# Mutating a minibinder against a STAS/SEC14 domain-containing protein

The target was a STAS/SEC14 domain-containing protein from Tamlana.

Target sequence: MNIHTQNRPEWKYHLNTEYIYIDFSGLNSDKDILNQIEMAVAMGLERPDKSVRALVHFKGARTNPGTTRQMAILGKMVQPKIKKSVLVGSSDFLSLLVKVYTSQTGSKIKFFTDMSVALEYLTSN

Starting binder: MRTIEEKIKLLEEAADYAIDLEKEIERLEKENKEENKEWIEEDKRTLKEIKEAMEELKEDIKKDIKNQ

In silico complex, binder last:
Amino acid sequence: MNIHTQNRPEWKYHLNTEYIYIDFSGLNSDKDILNQIEMAVAMGLERPDKSVRALVHFKGARTNPGTTRQMAILGKMVQPKIKKSVLVGSSDFLSLLVKVYTSQTGSKIKFFTDMSVALEYLTSN
Amino acid sequence: MRTIEEKIKLLEEAADYAIDLEKEIERLEKENKEENKEWIEEDKRTLKEIKEAMEELKEDIKKDIKNQ
Repeated sequence: MNIHTQNRPEWKYHLNTEYIYIDFSGLNSDKDILNQIEMAVAMGLERPDKSVRALVHFKGARTNPGTTRQMAILGKMVQPKIKKSVLVGSSDFLSLLVKVYTSQTGSKIKFFTDMSVALEYLTSN
Repeated sequence: MRTIEEKIKLLEEAADYAIDLEKEIERLEKENKEENKEWIEEDKRTLKEIKEAMEELKEDIKKDIKNQ
């Protein structure tokens, strides 16, 4: 019924603090992953510099070097808008890939395994 | 804490990614474009870090097996 459109990025609130929620869970194609981040980048670019908080939910998702490269290119474009960002994932290997991303984009995205802990960090001053 | 089985699955995921990364490096080197040189060097650095992380994970698994 509506399965193919449920993973669109959306503005959400936690404790009255706005953030972009970017859910990659359940995405199994490079095209869908890249479309998701393209939409999220477009949403962030509409905002003032250093104003955007972003949460990337990556549990259950897989990536590959080519897709990771394209995500880094797109992520670099939005960095001037980012105030804080977090990635929630399930593995220490993923935290290594996050380090690669940060070196390529200048991102200060922080890795977590627990969604509640990540949200607390993301929405703190 | 991760179980031995979870650690083995993580090692498999890392190995699969390393294989794909080696293929990406080969593809970029075959294209032989000046604009790809920085990406190739970054990919090679990433591959080295992944392989080092895999070795650490293998040692961690060996310790877990001995401590059973």

All structures and binding changes described here were computed, not measured.

Round 1. The variant combining W39F, R45H and T46I, all in helix 2, was predicted to bind far more avidly than the starting binder, which could not be placed reliably on the target. Binder F39 now lay against target R69 and I73, H45 against target Q104, and I46 against target V100, Y101 and Q104. Replacing a polar threonine with isoleucine plausibly suited that largely nonpolar patch, although no single mutation could be credited. This variant became the working design.

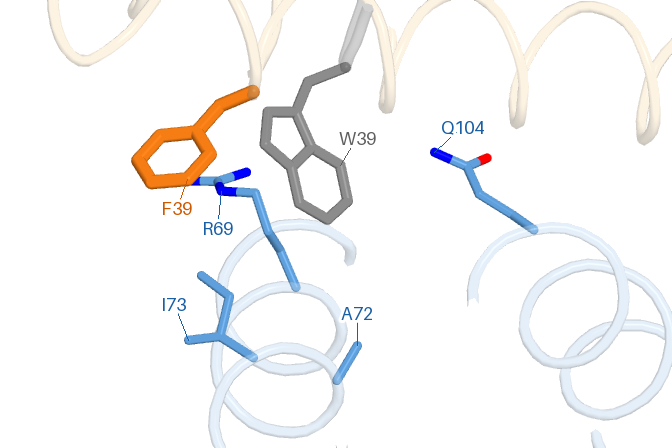
W39F beside target R69, A72, I73 and Q104, with the old side chain in gray, the new one in orange and target residues in blue. The close-ups each come from a single predicted structure, whose polar contacts are dashed; a bond that most other predictions lack is treated as absent in the text.

Round 2. The binder with Y17L, in helix 1, was predicted to underperform the working design by a wide margin. The tyrosine had touched target N64, P65, F93, L97 and Y101 and hydrogen-bonded to target T68 and Y101. With leucine, no dependable binding mode emerged. Leucine is hydrophobic but has neither the ring nor the hydroxyl, so nonpolar character alone seemed insufficient here. Y17 stayed.

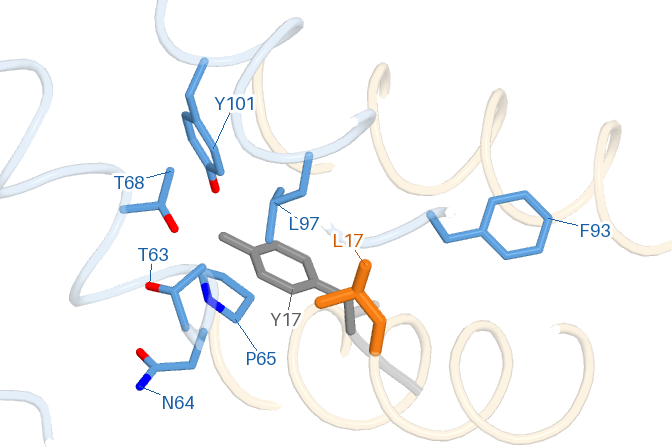
Y17L with target T63, N64, P65, T68, F93, L97 and Y101.

Round 3. If Y17R went ahead, the working design was expected to remain much the better binder. The tyrosine's packing and hydrogen bonds again gave way to an uncertain placement. Arginine is long and can donate hydrogen bonds, but its charge and flexibility probably fitted poorly beside target F93 and L97. The mutation was dropped.

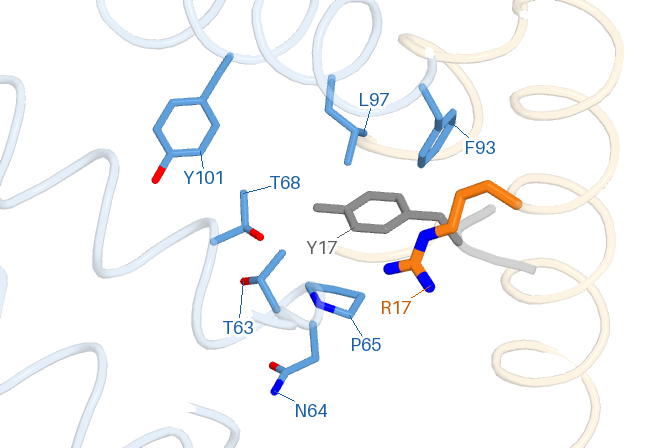
Y17R among target T63, N64, P65, T68, F93, L97 and Y101.

Round 4. Under F39I, the predicted affinity moved sharply downward. The phenylalanine in helix 2 had rested on target R69 and I73, whereas isoleucine only grazed R69. Binder E49 also lost its hydrogen bond to target S103. A shorter, branched side chain apparently could not cover the surface that the ring had reached, and F39 was retained.

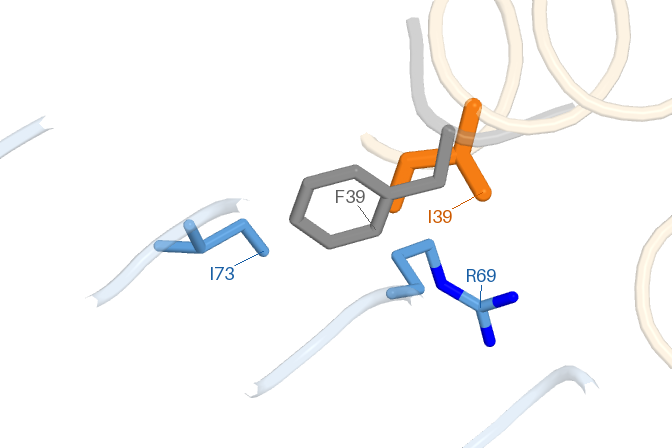
F39I next to target R69 and I73.

Round 5. R27Y, in helix 1, was a computed loss for binding. Neither the arginine nor the tyrosine kept a steady contact with the target, so the contacts did not explain the result. The working design kept R27.

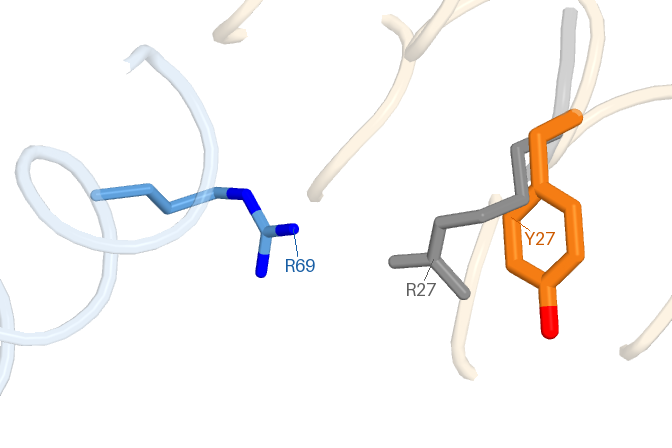
R27Y shown with target R69.

Round 6. The variant with E13N and I46Q was predicted to bind far less avidly than the working design. Binder E13 had leaned on target F93, and binder I46 on target V100, Y101 and Q104, but the variant had no reliable position on the target. Putting a polar amide on the nonpolar patch under position 46 was a plausible cause, though its effect could not be separated from that of E13N. Neither mutation was kept.

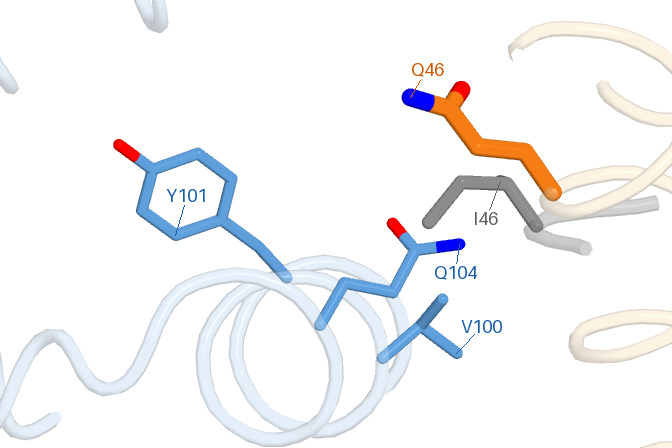
I46Q with target V100, Y101 and Q104.

Round 7. The binder with A14G and E24R, both in helix 1, fell far short of the working design in modelled binding. A14 had sat against target F93, while E24 had only brushed target P65 and G66. After the change, the arrangement of the complex was uncertain. Glycine removes a packing methyl group and tends to loosen helices, and arginine may have been repelled by target R69. Either could have contributed, and both were discarded.

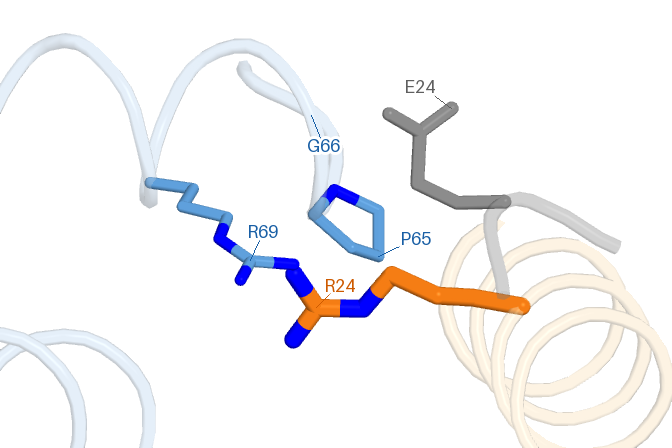
E24R with target P65, G66 and R69.

Round 8. If E13D went ahead, the working design was expected to be outperformed as a binder. Aspartate kept the negative charge and the contact with target F93 on a side chain shorter by one methylene. Elsewhere, binder E24 settled against target P65, and binder E49 lost its hydrogen bond to target S103. That bond had also vanished in round 4, so its loss alone probably did not explain the earlier decline. A subtle adjustment of fit may have helped here, though the contacts gave no clear reason. E13D joined the working design.

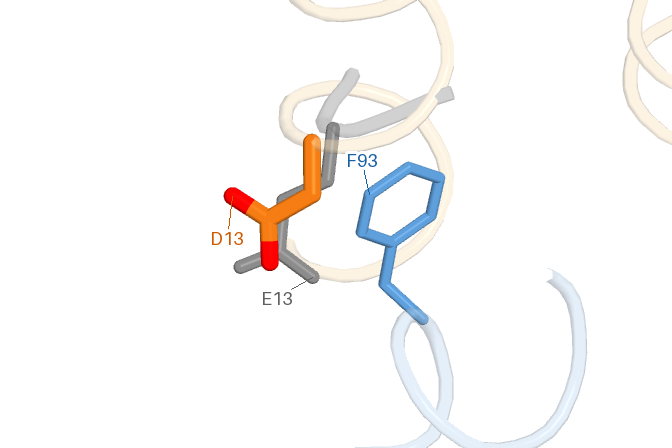
E13D beside target F93.

Round 9. Under L21Y, in helix 1, the computed affinity dropped steeply. Leucine had made a nonpolar contact with the ring of target P65, and the tyrosine variant could not be positioned with confidence. A rigid aromatic side chain with a polar tip may have been too bulky for this spot. L21 was left in place.

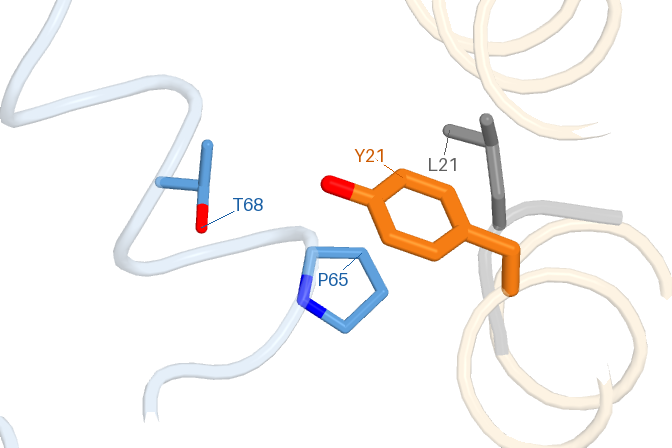
L21Y with target P65 and T68.

Round 10. Together, D13V, D43W and E49V were a large predicted loss for binding. Binder D13 had touched target F93, while in helix 2, D43 had formed a salt bridge with target R69 and E49 had lain against target V100. With these acids made hydrophobic, no convincing complex was found. Trading the salt bridge for a bulky indole was one possible cause, but it was not tested alone. The set was rejected.

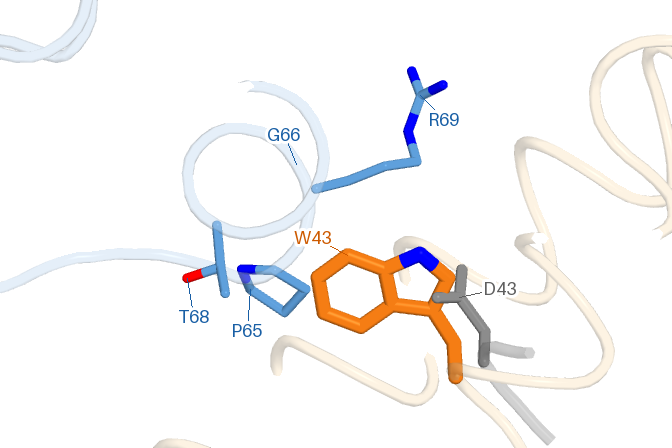
D43W with target P65, G66, T68 and R69.

Round 11. The variant carrying Y17M, I46L and E49I was expected to bind much less avidly than the working design. Its placement was unresolved, whereas the original residues had engaged a surface running from target P65 and F93 to V100 and Q104. Methionine cannot reproduce tyrosine's hydrogen bonds to target T68 and Y101, and rounds 2 and 3 suggested that losing Y17 could suffice. The separate effects of I46L and E49I remained unknown, and none of the mutations advanced.

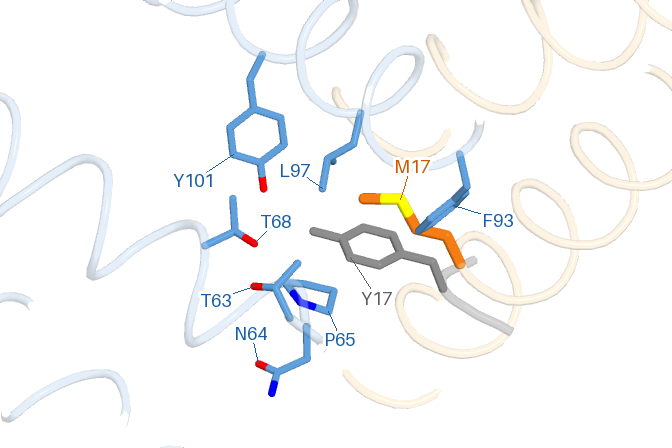
Y17M amid target T63, N64, P65, T68, F93, L97 and Y101.

Round 12. The binder with H45A was predicted to outbind the working design. Histidine had pressed against target Q104, which alanine only just reached, so added contact was not the explanation. Alanine's strong helical preference may have steadied helix 2, or its small size may have eased the fit. The result also suggested that the histidine ring had not been essential in round 1. H45A was carried forward.

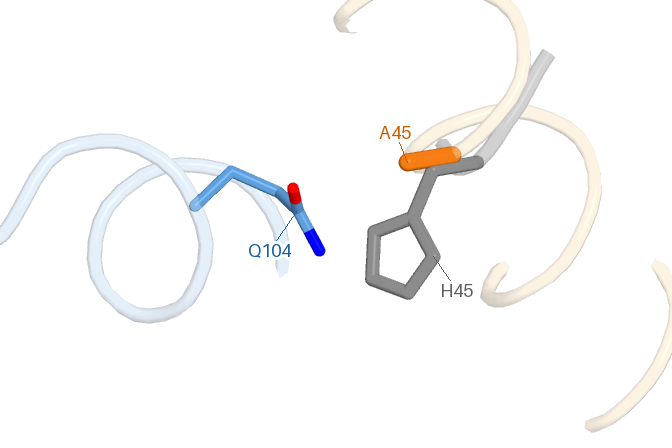
H45A next to target Q104.

Round 13. If D13R, A14Y and I50V went ahead, the working design was predicted to be the stronger binder by far. Binder D13 and A14 had both met target F93, and binder I50 had met target V100. The variant lacked a trustworthy binding mode. Tyrosine might have crowded the space that alanine occupied, but the charge reversal at 13 and the shorter side chain at 50 were also candidates. All were set aside.

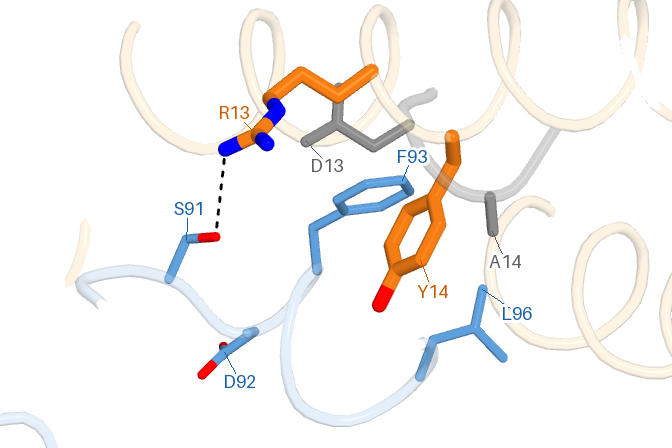
A14Y and D13R with target S91, D92, F93 and L96.

Round 14. Under D13I and L21F, the modelled affinity moved downward. Binder I13 still touched target F93, and F21 reached target T68 as well as P65. Elsewhere, binder L10 and A14 came off target F93, and binder R2 stopped packing against target D92. New contacts joined binder R2, A14 and Y17 to target S95, L96 and R62, respectively. Helix 1 seemed to have shifted, perhaps exchanging good packing around F93 for less useful contacts. The pair was not adopted.

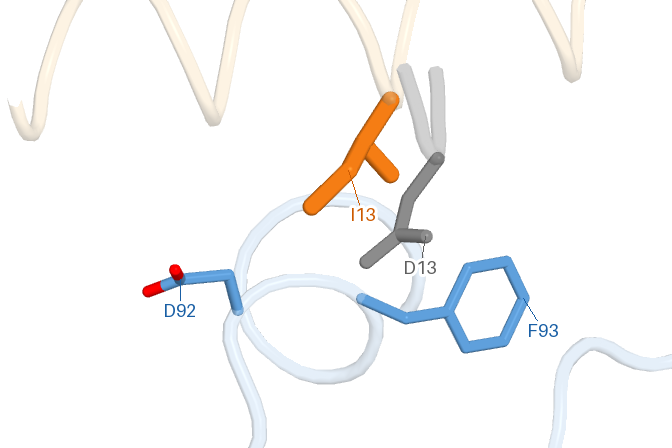
D13I beside target D92 and F93.

Round 15. A14I was roughly binding-neutral in the prediction. Isoleucine kept the contact with target F93 and added target L96. Binder E38 and E42 gained salt bridges to target K76 and R69, respectively, and binder A45 closed onto target Q104. Meanwhile, target R69 lost its packing and salt bridge with binder E24, along with its proximity to the like-charged binder R27. These changes may have offset one another. Position 14 evidently had room for more than a methyl group, but A14 stayed.

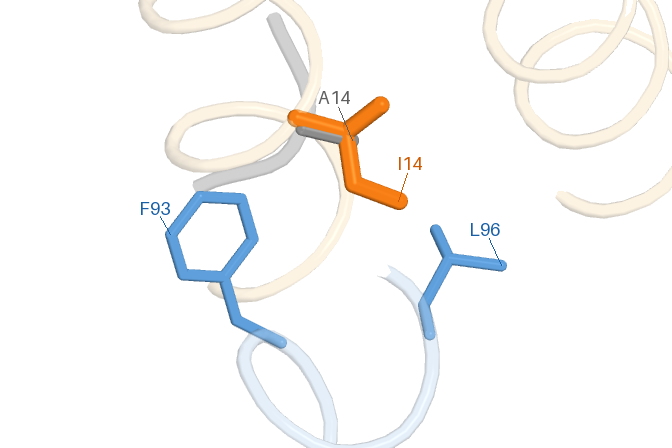
A14I with target F93 and L96.

Round 16. The variant with I50V and A53L, both in helix 2, was computed to bind far less avidly than the working design. Valine lost the steady contact that I50 had made with target V100, while L53 touched target L96 as alanine had. Binder L10 also reached L96, but binder Y17 lost its hydrogen bond to target T68 and its packing against target Y101, and binder E24 no longer lay against target R69. Redistributing bulk along helix 2 may thus have unseated helix 1. Both mutations were dropped.

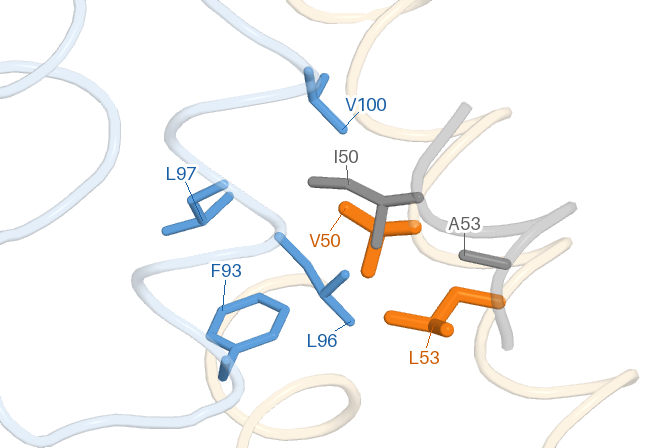
A53L and I50V with target F93, L96, L97 and V100.

Round 17. The binder with L21M and E24W, in helix 1, surpassed the working design in predicted binding. Methionine preserved the contact with target P65. Tryptophan covered target P65, G66 and R69, as glutamate had by this stage, but gave up the salt bridge to R69. Binder E42 now paired with that arginine and touched target T105, binder A45 met target Q104, and binder R27 no longer sat near R69's like charge. Similar shifts had brought no net gain in round 15, so the new side chains themselves may have mattered: a broad indole suits a proline-glycine surface, and methionine can flex beside it. Both entered the working design, with their separate contributions unknown.

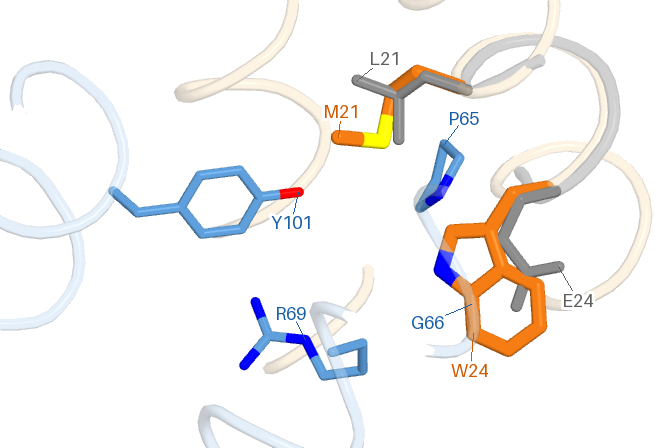
E24W and L21M with target P65, G66, R69 and Y101.

Round 18. If R2K and D13E went ahead, the working design was expected to be roughly matched as a binder. In the binder's N-terminal loop, lysine preserved arginine's packing and salt bridge with target D92. E13 touched target F93 just as D13 had, and binder E38 gained a salt bridge to target K76. Aspartate's advantage in round 8 may have depended on its surroundings, or R2K may have compensated for its removal. Neither mutation was taken up.

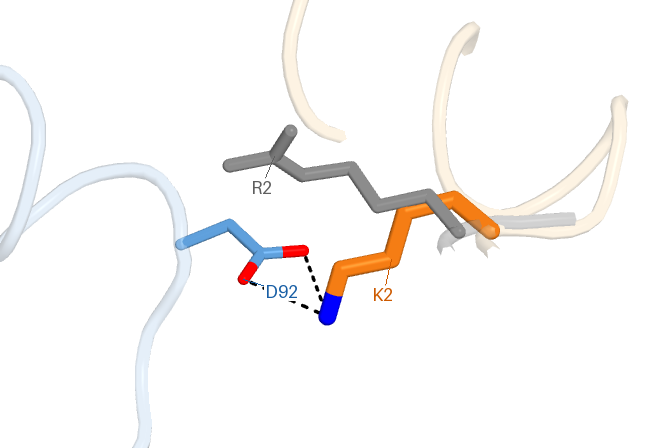
R2K beside target D92.

The best design overall was the working design from round 17, which carried E13D, L21M, E24W, W39F, R45A and T46I relative to the start. It had a confidently modelled interface and was predicted to bind far better than the starting binder.

Final binder: MRTIEEKIKLLEDAADYAIDMEKWIERLEKENKEENKEFIEEDKAILKEIKEAMEELKEDIKKDIKNQ

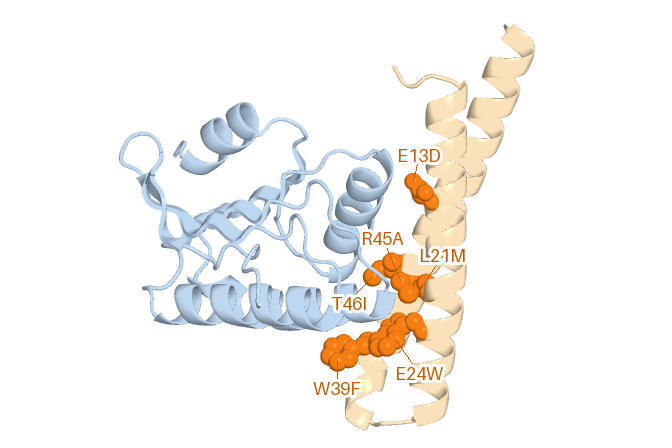
The whole final complex, with the target in pale blue, the binder in pale orange and the side chains that differ from the start as orange spheres.

On binder helix 1, the predictions favored tyrosine at 17, whose ring lay among target P65, F93 and L97 while it hydrogen-bonded to target T68 and Y101. They also favored methionine at 21 paired with tryptophan at 24 over target P65, G66 and R69. Target F93 was well served by binder L10, an acid at 13, and alanine or isoleucine at 14. In the preceding loop, arginine or lysine at 2 complemented target D92.

On helix 2, the predictions favored phenylalanine at 39 against target R69 and I73, acids at 42 and 43 to pair with R69, and isoleucines at 46 and 50 over target V100. Alanine suited positions 45 and 53, and binder E49 supplied hydrogen bonds to target S103 and Q104.

The clearest changes to avoid were replacing binder Y17, shortening F39 to isoleucine, and placing tyrosine at 21 or 27. Glycine or tyrosine at 14, phenylalanine at 21, arginine at 24, tryptophan at 43, glutamine at 46, valine at 50 and leucine at 53 also accompanied weaker predicted binding, but each was tried only in combination, so those warnings were less certain.